Reading the interface of a minibinder against a tRNA deaminase

The surface covered by the binder lay on the tRNA-specific adenosine deaminase from Opitutae. It took in a short strand with the loop leading into it, along with the faces of neighbouring helices, and it mixed greasy side chains with charged ones. The binder was a helical protein of 65 residues. All structures here were computed, and the effect of each swap was deduced from how a predictive model rated the interface, with nothing measured.

Target sequence: MNDKQACEALRMVNSLAAKAKNNGKHPFAAVLLAEDTETILLSACNVSTVKHAEIELVRKAAEIYDSEFLWRCTLVTNFEPCAMCTGAIYWANVGRIVYGASETELIKLTGTHKENPTLRMPCREIIKAGAKQIQVLGPYDCVQGEILELHRNFWL

Starting binder: SEDEVDKAYKAFLKAMRGIQKEYMKAMEEDPSDEEQEAMAEALELRDEVATRYYQKYRKAKKAAQ

Folding the sequences together gives this model.
Amino acid sequence: MNDKQACEALRMVNSLAAKAKNNGKHPFAAVLLAEDTETILLSACNVSTVKHAEIELVRKAAEIYDSEFLWRCTLVTNFEPCAMCTGAIYWANVGRIVYGASETELIKLTGTHKENPTLRMPCREIIKAGAKQIQVLGPYDCVQGEILELHRNFWL
Amino acid sequence: SEDEVDKAYKAFLKAMRGIQKEYMKAMEEDPSDEEQEAMAEALELRDEVATRYYQKYRKAKKAAQ
């Protein structure tokens, strides 16, 4: 997956997050792409404190698709997955993670907001601790500003 | 056959693209609360269709082994 493909997929995910925001939900979204890096197999938004977009996505994906197939798939999410979500992606056997904005950038925007007590654990460090060679791509300057803009006034 | 596997996989991808196109079209129309509930039902139908097409692909792949 090249940078142009990643940026295009991340813009599409960010548009889903924007629609979730317009519907009163937290502006987080994720999609699962087939091996062609274009066909959306599943999409999800945040549902609750534990039911993050990535969690809802991989839970459903594991019910439909076998692990061999998911290894050839790509999970695209607007923000770096937290430690919980990274662990779920790892066990679901999804072979590639693409994120637009880092967790560090989210923290700068949310500050000390009660609803975002971030663990501050980079997803790459979690993947590195395991035996699977999951590819991690991100952050991407091409979309980071657009992603952060959705959150600018959301957490006030 | 491998041709049947390839056809089943292409049909799976085509079905998923069609569903995603309809979902995105519905989201662009700024849905009401009732329409949002109908969209949740549409997402369940998407998962059912994905399962059906994926299983057809898996059966074709197993038969070709």
């Amino acid at each position: 997956m090249n940078d142009k493909q990643a940026c295009e997929a991340l813009r599409m995910v960010n548009s889903l997050a924007a629609k979730a925001k317009n519907n009163g939900k937290h502006p987080f979204a994720a999609v699962l792409l087939a091996e062609d890096t274009e066909t959306i197999l599943l999409s999800a938004c945040n549902v609750s404190t534990v039911k993050h977009a990535e969690i809802e996505l991989v839970r459903k994906a594991a019910e439909i698709y076998d692990s061999e197939f998911l290894w050839r798939c790509t999970l695209v999410t607007n923000f770096e997955p937290c430690a919980m979500c990274t662990g779920a992606i790892y066990w679901a056997n999804v072979g590639r993670i693409v994120y637009g904005a880092s967790e560090t950038e989210l923290i700068k925007l949310t500050g000390t907001h009660k609803e975002n007590p971030t663990l501050r654990m980079p997803c790459r460090e979690i993947i590195k601790a395991g035996a699977k060679q999951i590819q991690v791509l991100g952050p991407y300057d091409c979309v980071q500003g657009e992603i952060l803009e959705l959150h600018r006034n959301f957490w006030l | 056959s491998e041709d049947e596997v390839d056809k089943a996989y292409k049909a799976f991808l085509k079905a998923m693209r069609g569903i995603q196109k309809e979902y995105m079209k519905a989201m662009e129309e700024d849905p009401s609360d009732e329409e949002q509930e109908a969209m949740a039902e549409a997402l369940e139908l998407r998962d059912e269709v994905a399962t059906r097409y994926y299983q057809k692909y898996r059966k074709a792949k197993k038969a070709a082994q």

In the starting model, the binder's first helix laid Y9, F12, L13, M16 and Q20 across target residues T39, I40, L41, Y65 and F69, while its R17 paired with target D36. From the second helix, R46 met the target strand, D47 paired with target K60, and Y54 and R58 reached target D66. Each mutant was built on the best design so far, called the current lead, and compared with it.

As for E35N, the binder ended up with about the same predicted binding as before. Neither the glutamate nor the asparagine, on the second helix, made a lasting contact with the target, so removing the charge had little to disturb in this pose. The swap was not kept.

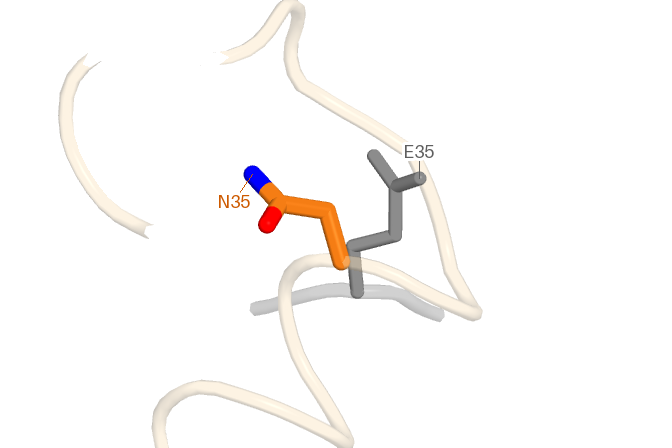
The binder's E35N swap, with the old side chain in gray and the new one in orange; target residues are blue in these close-ups, though none is near enough to be drawn here. Throughout, dashed lines are the polar contacts of just the one model drawn; some don't hold up in repeat predictions, and the text doesn't count them.

A50P left the binder's predicted hold on the target looser. The alanine had only grazed target I64 and Y65, and the proline made no steady contact. Binder Y57 gained contacts with target F69 and R72, but Y9 came off target F69 and R46 lost its packing on target L42 and a hydrogen bond to S43. Proline lacks the backbone NH that a helix needs, so it probably distorted the second helix.

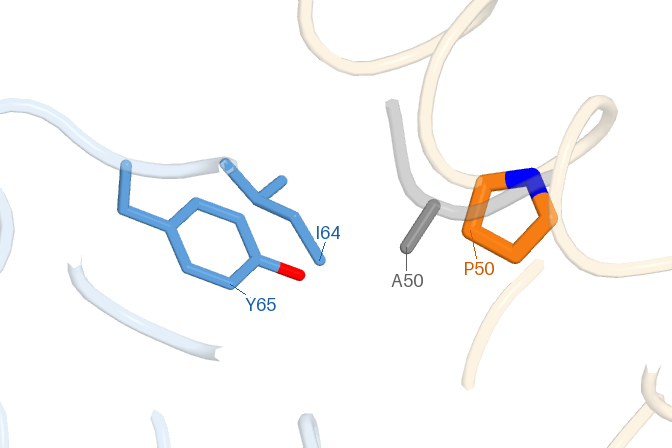
A50P on the binder, shown with target I64 and Y65.

M27L was likely a wash, by the prediction. Methionine on the first helix had rested against target K19, and leucine did the same while adding a backbone hydrogen bond to it. Either greasy side chain could apparently lie along the lysine's hydrocarbon stem. The starting design remained the current lead.

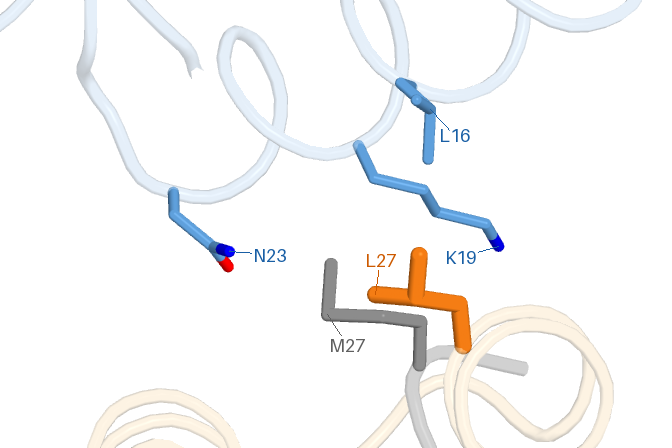
M27L on the binder, beside target L16, K19 and N23.

The mutant F12L+Q20R+T51Q was predicted to bind more weakly than the current lead. Binder F12 had nestled against target L41, Y65 and F69, whereas the smaller leucine lost L41 and only brushed the two rings. R20 kept target I40 and added M12 and the backbone of E38, and position 51 stayed marginal. Poorer filling of the hydrophobic patch was a plausible cause, though the three swaps were not separated.

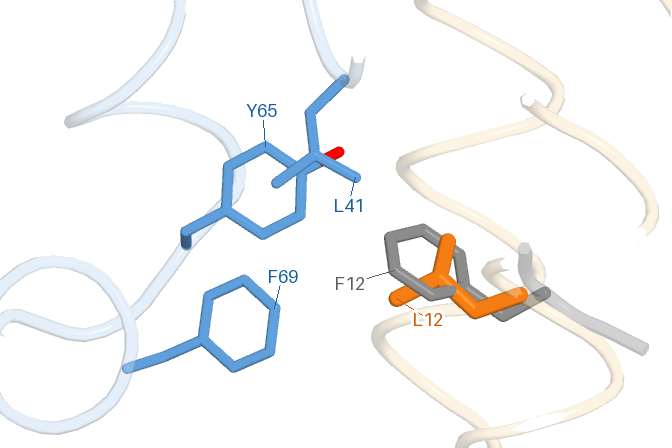
F12L on the binder, with target L41, Y65 and F69.

Following M27W+Y54H+Y57E, the binder was expected to bind far less tightly. The model could not place it reliably, so there were no new contacts to read. Binder Y54 had lain against target I64, Y65 and F69 and hydrogen bonded to D66, while M27 had touched target K19 and Y57 had skimmed R72. Shrinking the well-connected tyrosine was a natural suspect, but the other swaps could have contributed.

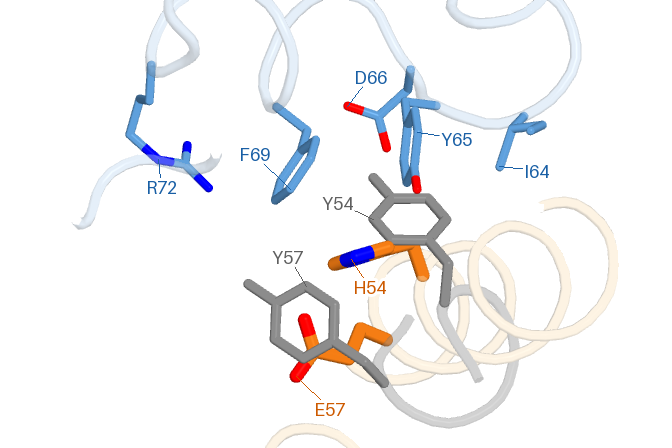
Y54H and Y57E laid onto the earlier design's pose, with target I64, Y65, D66, F69 and R72.

As for Q20I+A50F+Y54N, predicted binding ended up far worse, again without a trustworthy pose. Isoleucine replaced a glutamine that had rested on target I40, phenylalanine put a large ring where alanine had just reached target I64 and Y65, and asparagine removed the ring at position 54. Crowding and lost packing were both possible, and this mutant could not distinguish them.

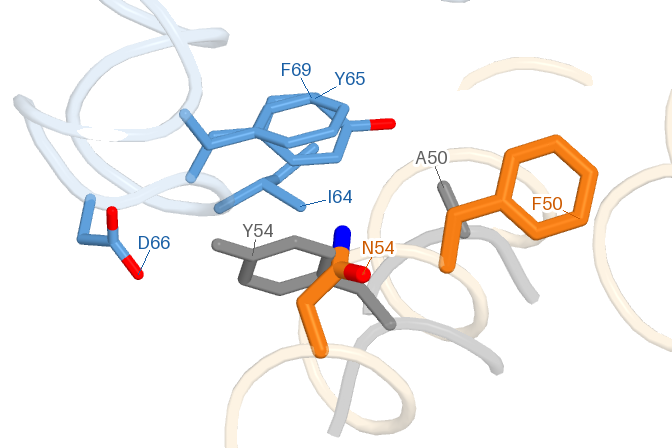
Y54N and A50F laid onto the earlier design's pose, with target I64, Y65, D66 and F69.

R46L left the modelled hold on the target far looser. The arginine had packed against target L42 and hydrogen bonded to S43, including its backbone. Leucine, whose side chain cannot form hydrogen bonds, kept none of this. The binder shifted, its M27 leaving target K19 and its D47 leaving I64. The strand seemed to need a polar partner here.

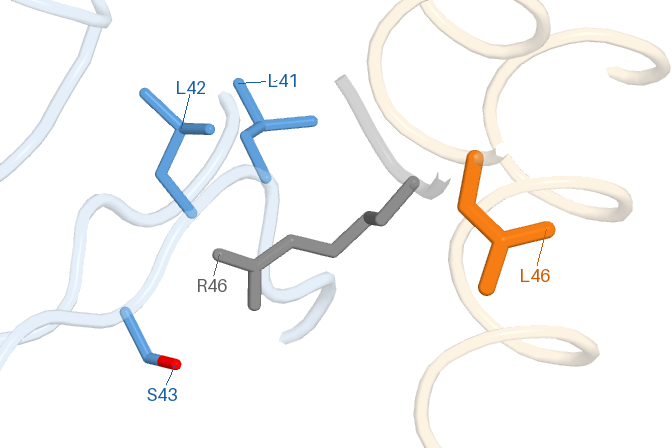
R46L on the binder, next to target L41, L42 and S43.

R46Q was likely an improvement in predicted binding, and it became the current lead. Glutamine preserved the packing on target L42 and the hydrogen bonds to S43. Nearby, binder Q20 gained hydrogen bonds to the backbone of target E38 and I40, and Y23 gained one to S43. The M27 and D47 packing contacts lost with leucine were lost here too, and binder K61 no longer sat near the like charge of target R72. Together, the two mutants suggested that position 46 needed hydrogen bonding but no positive charge, and that the shorter amide let its neighbours settle against the target.

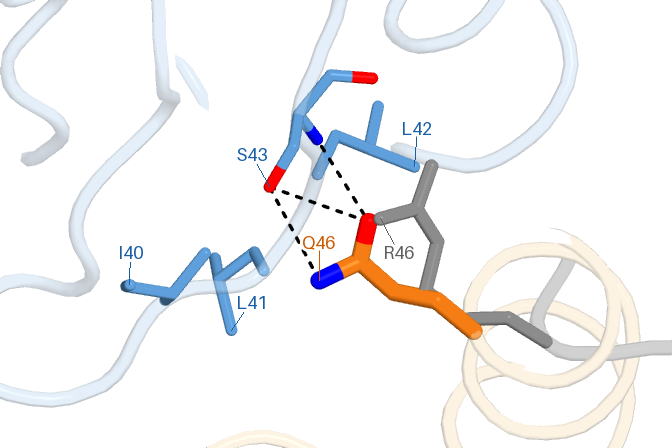
R46Q on the binder, with target I40, L41, L42 and S43.

The mutant Y23M was predicted to bind more strongly than the current lead, and it was carried forward. The tyrosine on the first helix had touched target I40 and hydrogen bonded to S43. Methionine gave up both and leaned on target L16. A flexible, nonpolar side chain may have fitted this spot more easily than a rigid ring, although the contacts alone did not explain the gain.

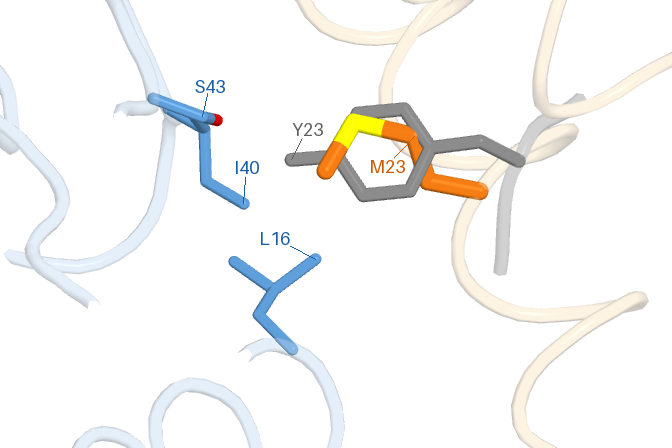
Y23M on the binder, among target L16, I40 and S43.

Following F12Y+T51I+R58Y, the binder was expected to hold the target far less tightly. Y12 kept the packing on target L41 and Y65 and added a hydrogen bond to Y65, and I51 settled against target I64. Y58, however, lost the arginine's salt bridge to target D66 and its hydrogen bond to the I64 backbone, while binder Y54 lost its bond to the D66 backbone. Weaker polar anchoring around D66 may have outweighed the additions, but no swap could be blamed individually.

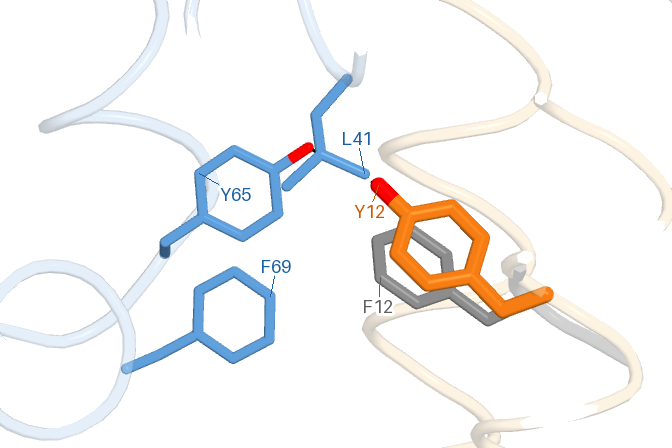
F12Y on the binder, facing target L41, Y65 and F69.

As for D30A+Q36R+A42L, the binder ended up binding better in the prediction, and all three swaps entered the current lead. Binder positions 30, in the loop, and 42, on the second helix, had no steady target contact before or after. Q36 had none either, but the longer arginine reached target N23, packing against it and forming a hydrogen bond. Binder E35 now made a salt bridge with target K19, and M27 returned to that lysine, while some contacts faded, including that of M23 with target L16. A better grip on this target helix was a reasonable explanation, though the credit belonged to the set.

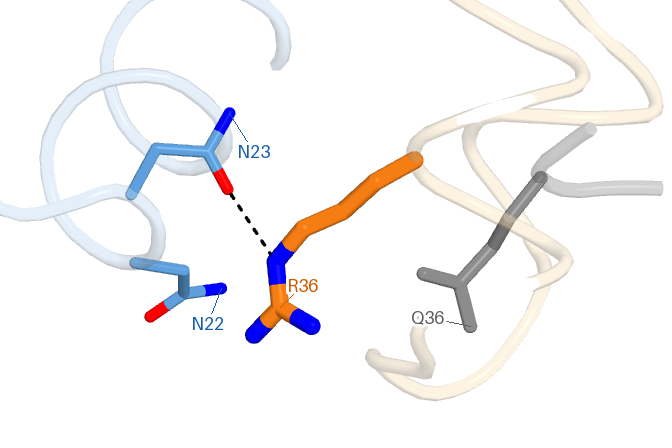
Q36R, with the old binder laid onto the new pose, near target N22 and N23.

M27V left the predicted hold as it was, and was not adopted. Methionine had by now spread over target S15, L16 and K19, and the shorter valine reached only S15. New contacts, including binder M24 with target L16 and P31 with N22, may have compensated. As with leucine earlier, position 27 tolerated another aliphatic side chain.

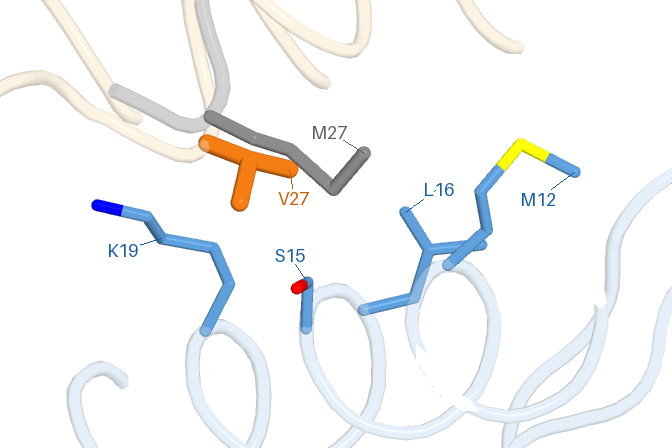
M27V on the binder, with target M12, S15, L16 and K19.

D47E+A50Y+R58Q was likely a large setback, according to the model. E47 lay against target L42 and no longer paired with K60, and Q58 scarcely reached target D66, so both salt bridges were gone. The bulky Y50 packed on target T39 and L41 in a shifted pose, with binder Y9 and F12 pulled off their hydrophobic partners. Lost charge pairing, crowding at position 50, or both could have moved the binder.

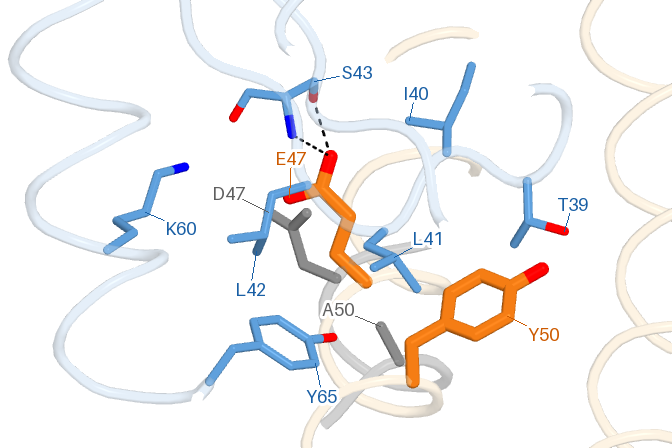
D47E and A50Y, with the old binder laid onto the new pose, and target T39, I40, L41, L42, S43, K60 and Y65.

The mutant Y54G was predicted to bind far more weakly than the current lead. The tyrosine had packed against target I64, Y65, D66 and F69 and hydrogen bonded to D66, including its backbone. Glycine retained only a faint touch on I64. The binder moved, its F12 leaving target L41 and Y65 and its L13 leaving T39. This single swap supported the earlier suspicion that Y54 was an anchor, although glycine may also have weakened the helix.

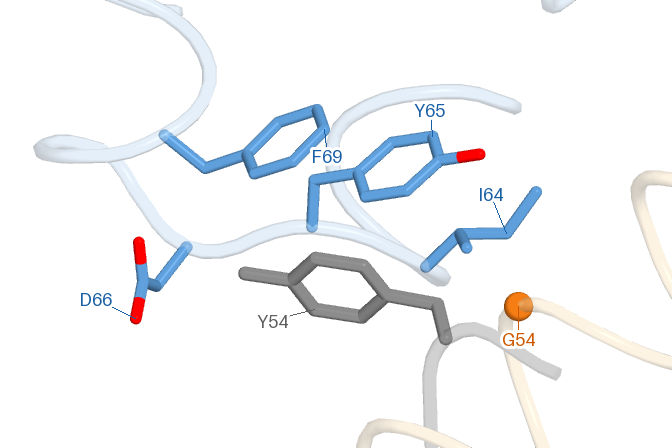
Y54G on the binder, with target I64, Y65, D66 and F69.

Following E35L, the binder was expected to bind less tightly. The glutamate had lain against target K19 and formed a salt bridge with it, while leucine made no steady contact. The pose shifted, and binder F12 and M16 both lost target L41. The contrast with E35N was instructive: removing this charge had made little difference before it had a partner. The position had probably gained importance as the interface changed, though the different replacements could also have mattered.

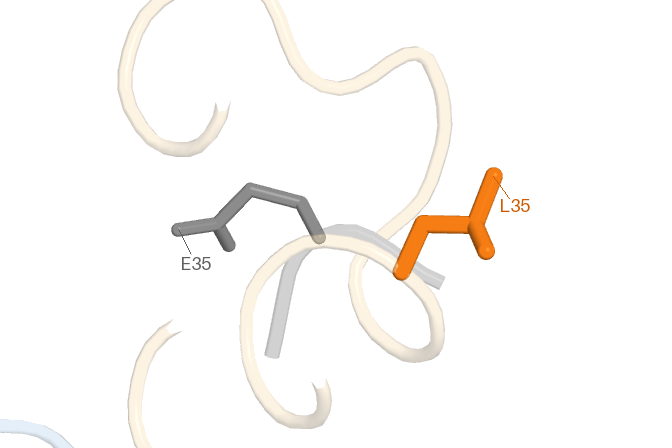
E35L, with the old binder laid onto the new pose and no target residue near enough to be drawn.

As for E29D, predicted binding ended up about where it had been, and the current lead stood. This loop residue had a backbone hydrogen bond to target K19, whereas the aspartate only grazed the lysine. The charge was conserved, and that peripheral bond seemed to count for little.

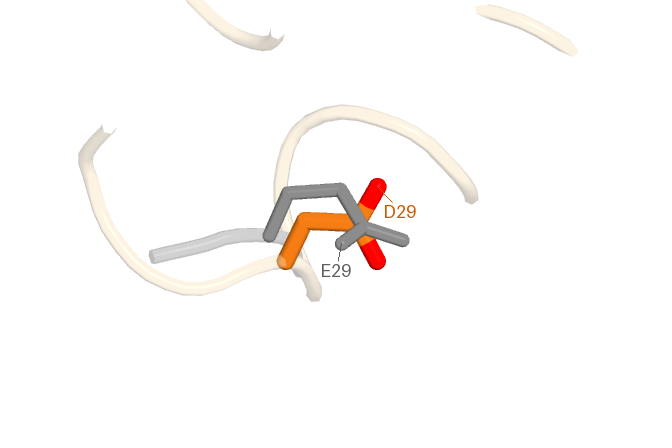
E29D on the binder, with no target residue close enough to appear.

M16P+Y54Q+R58I left the predicted hold far looser, and no dependable pose emerged. The swaps put a proline into the first helix where methionine had covered target L41, removed the ring at position 54, and took away the charge that paired with target D66. Any of these could have been costly.

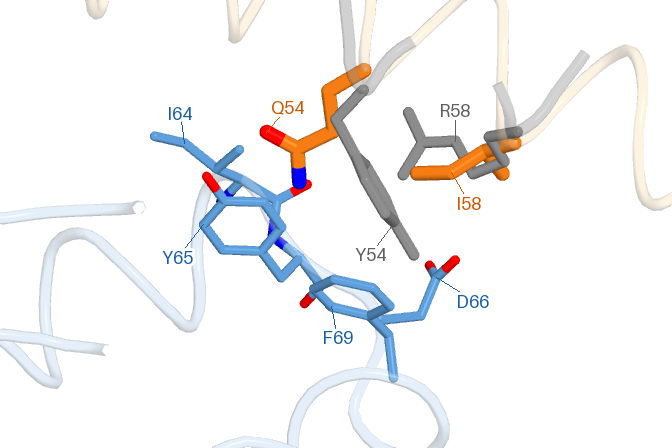
Y54Q and R58I laid onto the earlier design's pose, with target I64, Y65, D66 and F69.

The best design overall carried Y23M+D30A+Q36R+A42L+R46Q. It was predicted to bind far better than the starting design, and its interface was modelled with confidence.

Final binder: SEDEVDKAYKAFLKAMRGIQKEMMKAMEEAPSDEEREAMAELLELQDEVATRYYQKYRKAKKAAQ

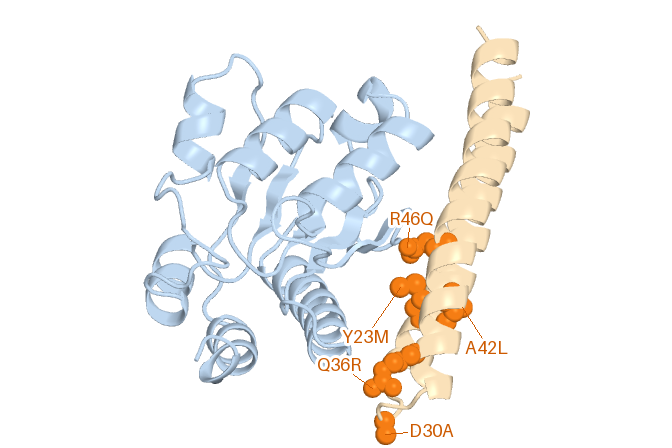
The whole final complex, with the target in pale blue, the binder in pale orange, and side chains that differ from the start as orange spheres.

The predictions favored a binder with tyrosine at position 54, covering target I64, Y65 and F69 while hydrogen bonding to D66, and a polar side chain at 46, best of those tried a glutamine, bonding to target S43. They favored methionine over tyrosine at 23 and, in the final pose, glutamate at 35 opposite target K19. Arginine at 36 reached target N23 as part of a beneficial set. With less direct support, they favored keeping F12 and M16 on the hydrophobic patch around target L41, and the charge pairs of D47 with target K60 and R58 with target D66. Positions 27 and 29 accepted conservative swaps. The things to avoid were proline within a helix, leucine in place of the polar contacts at 35 or 46, loss of the ring at 54 and, more tentatively, a bulky ring at 50.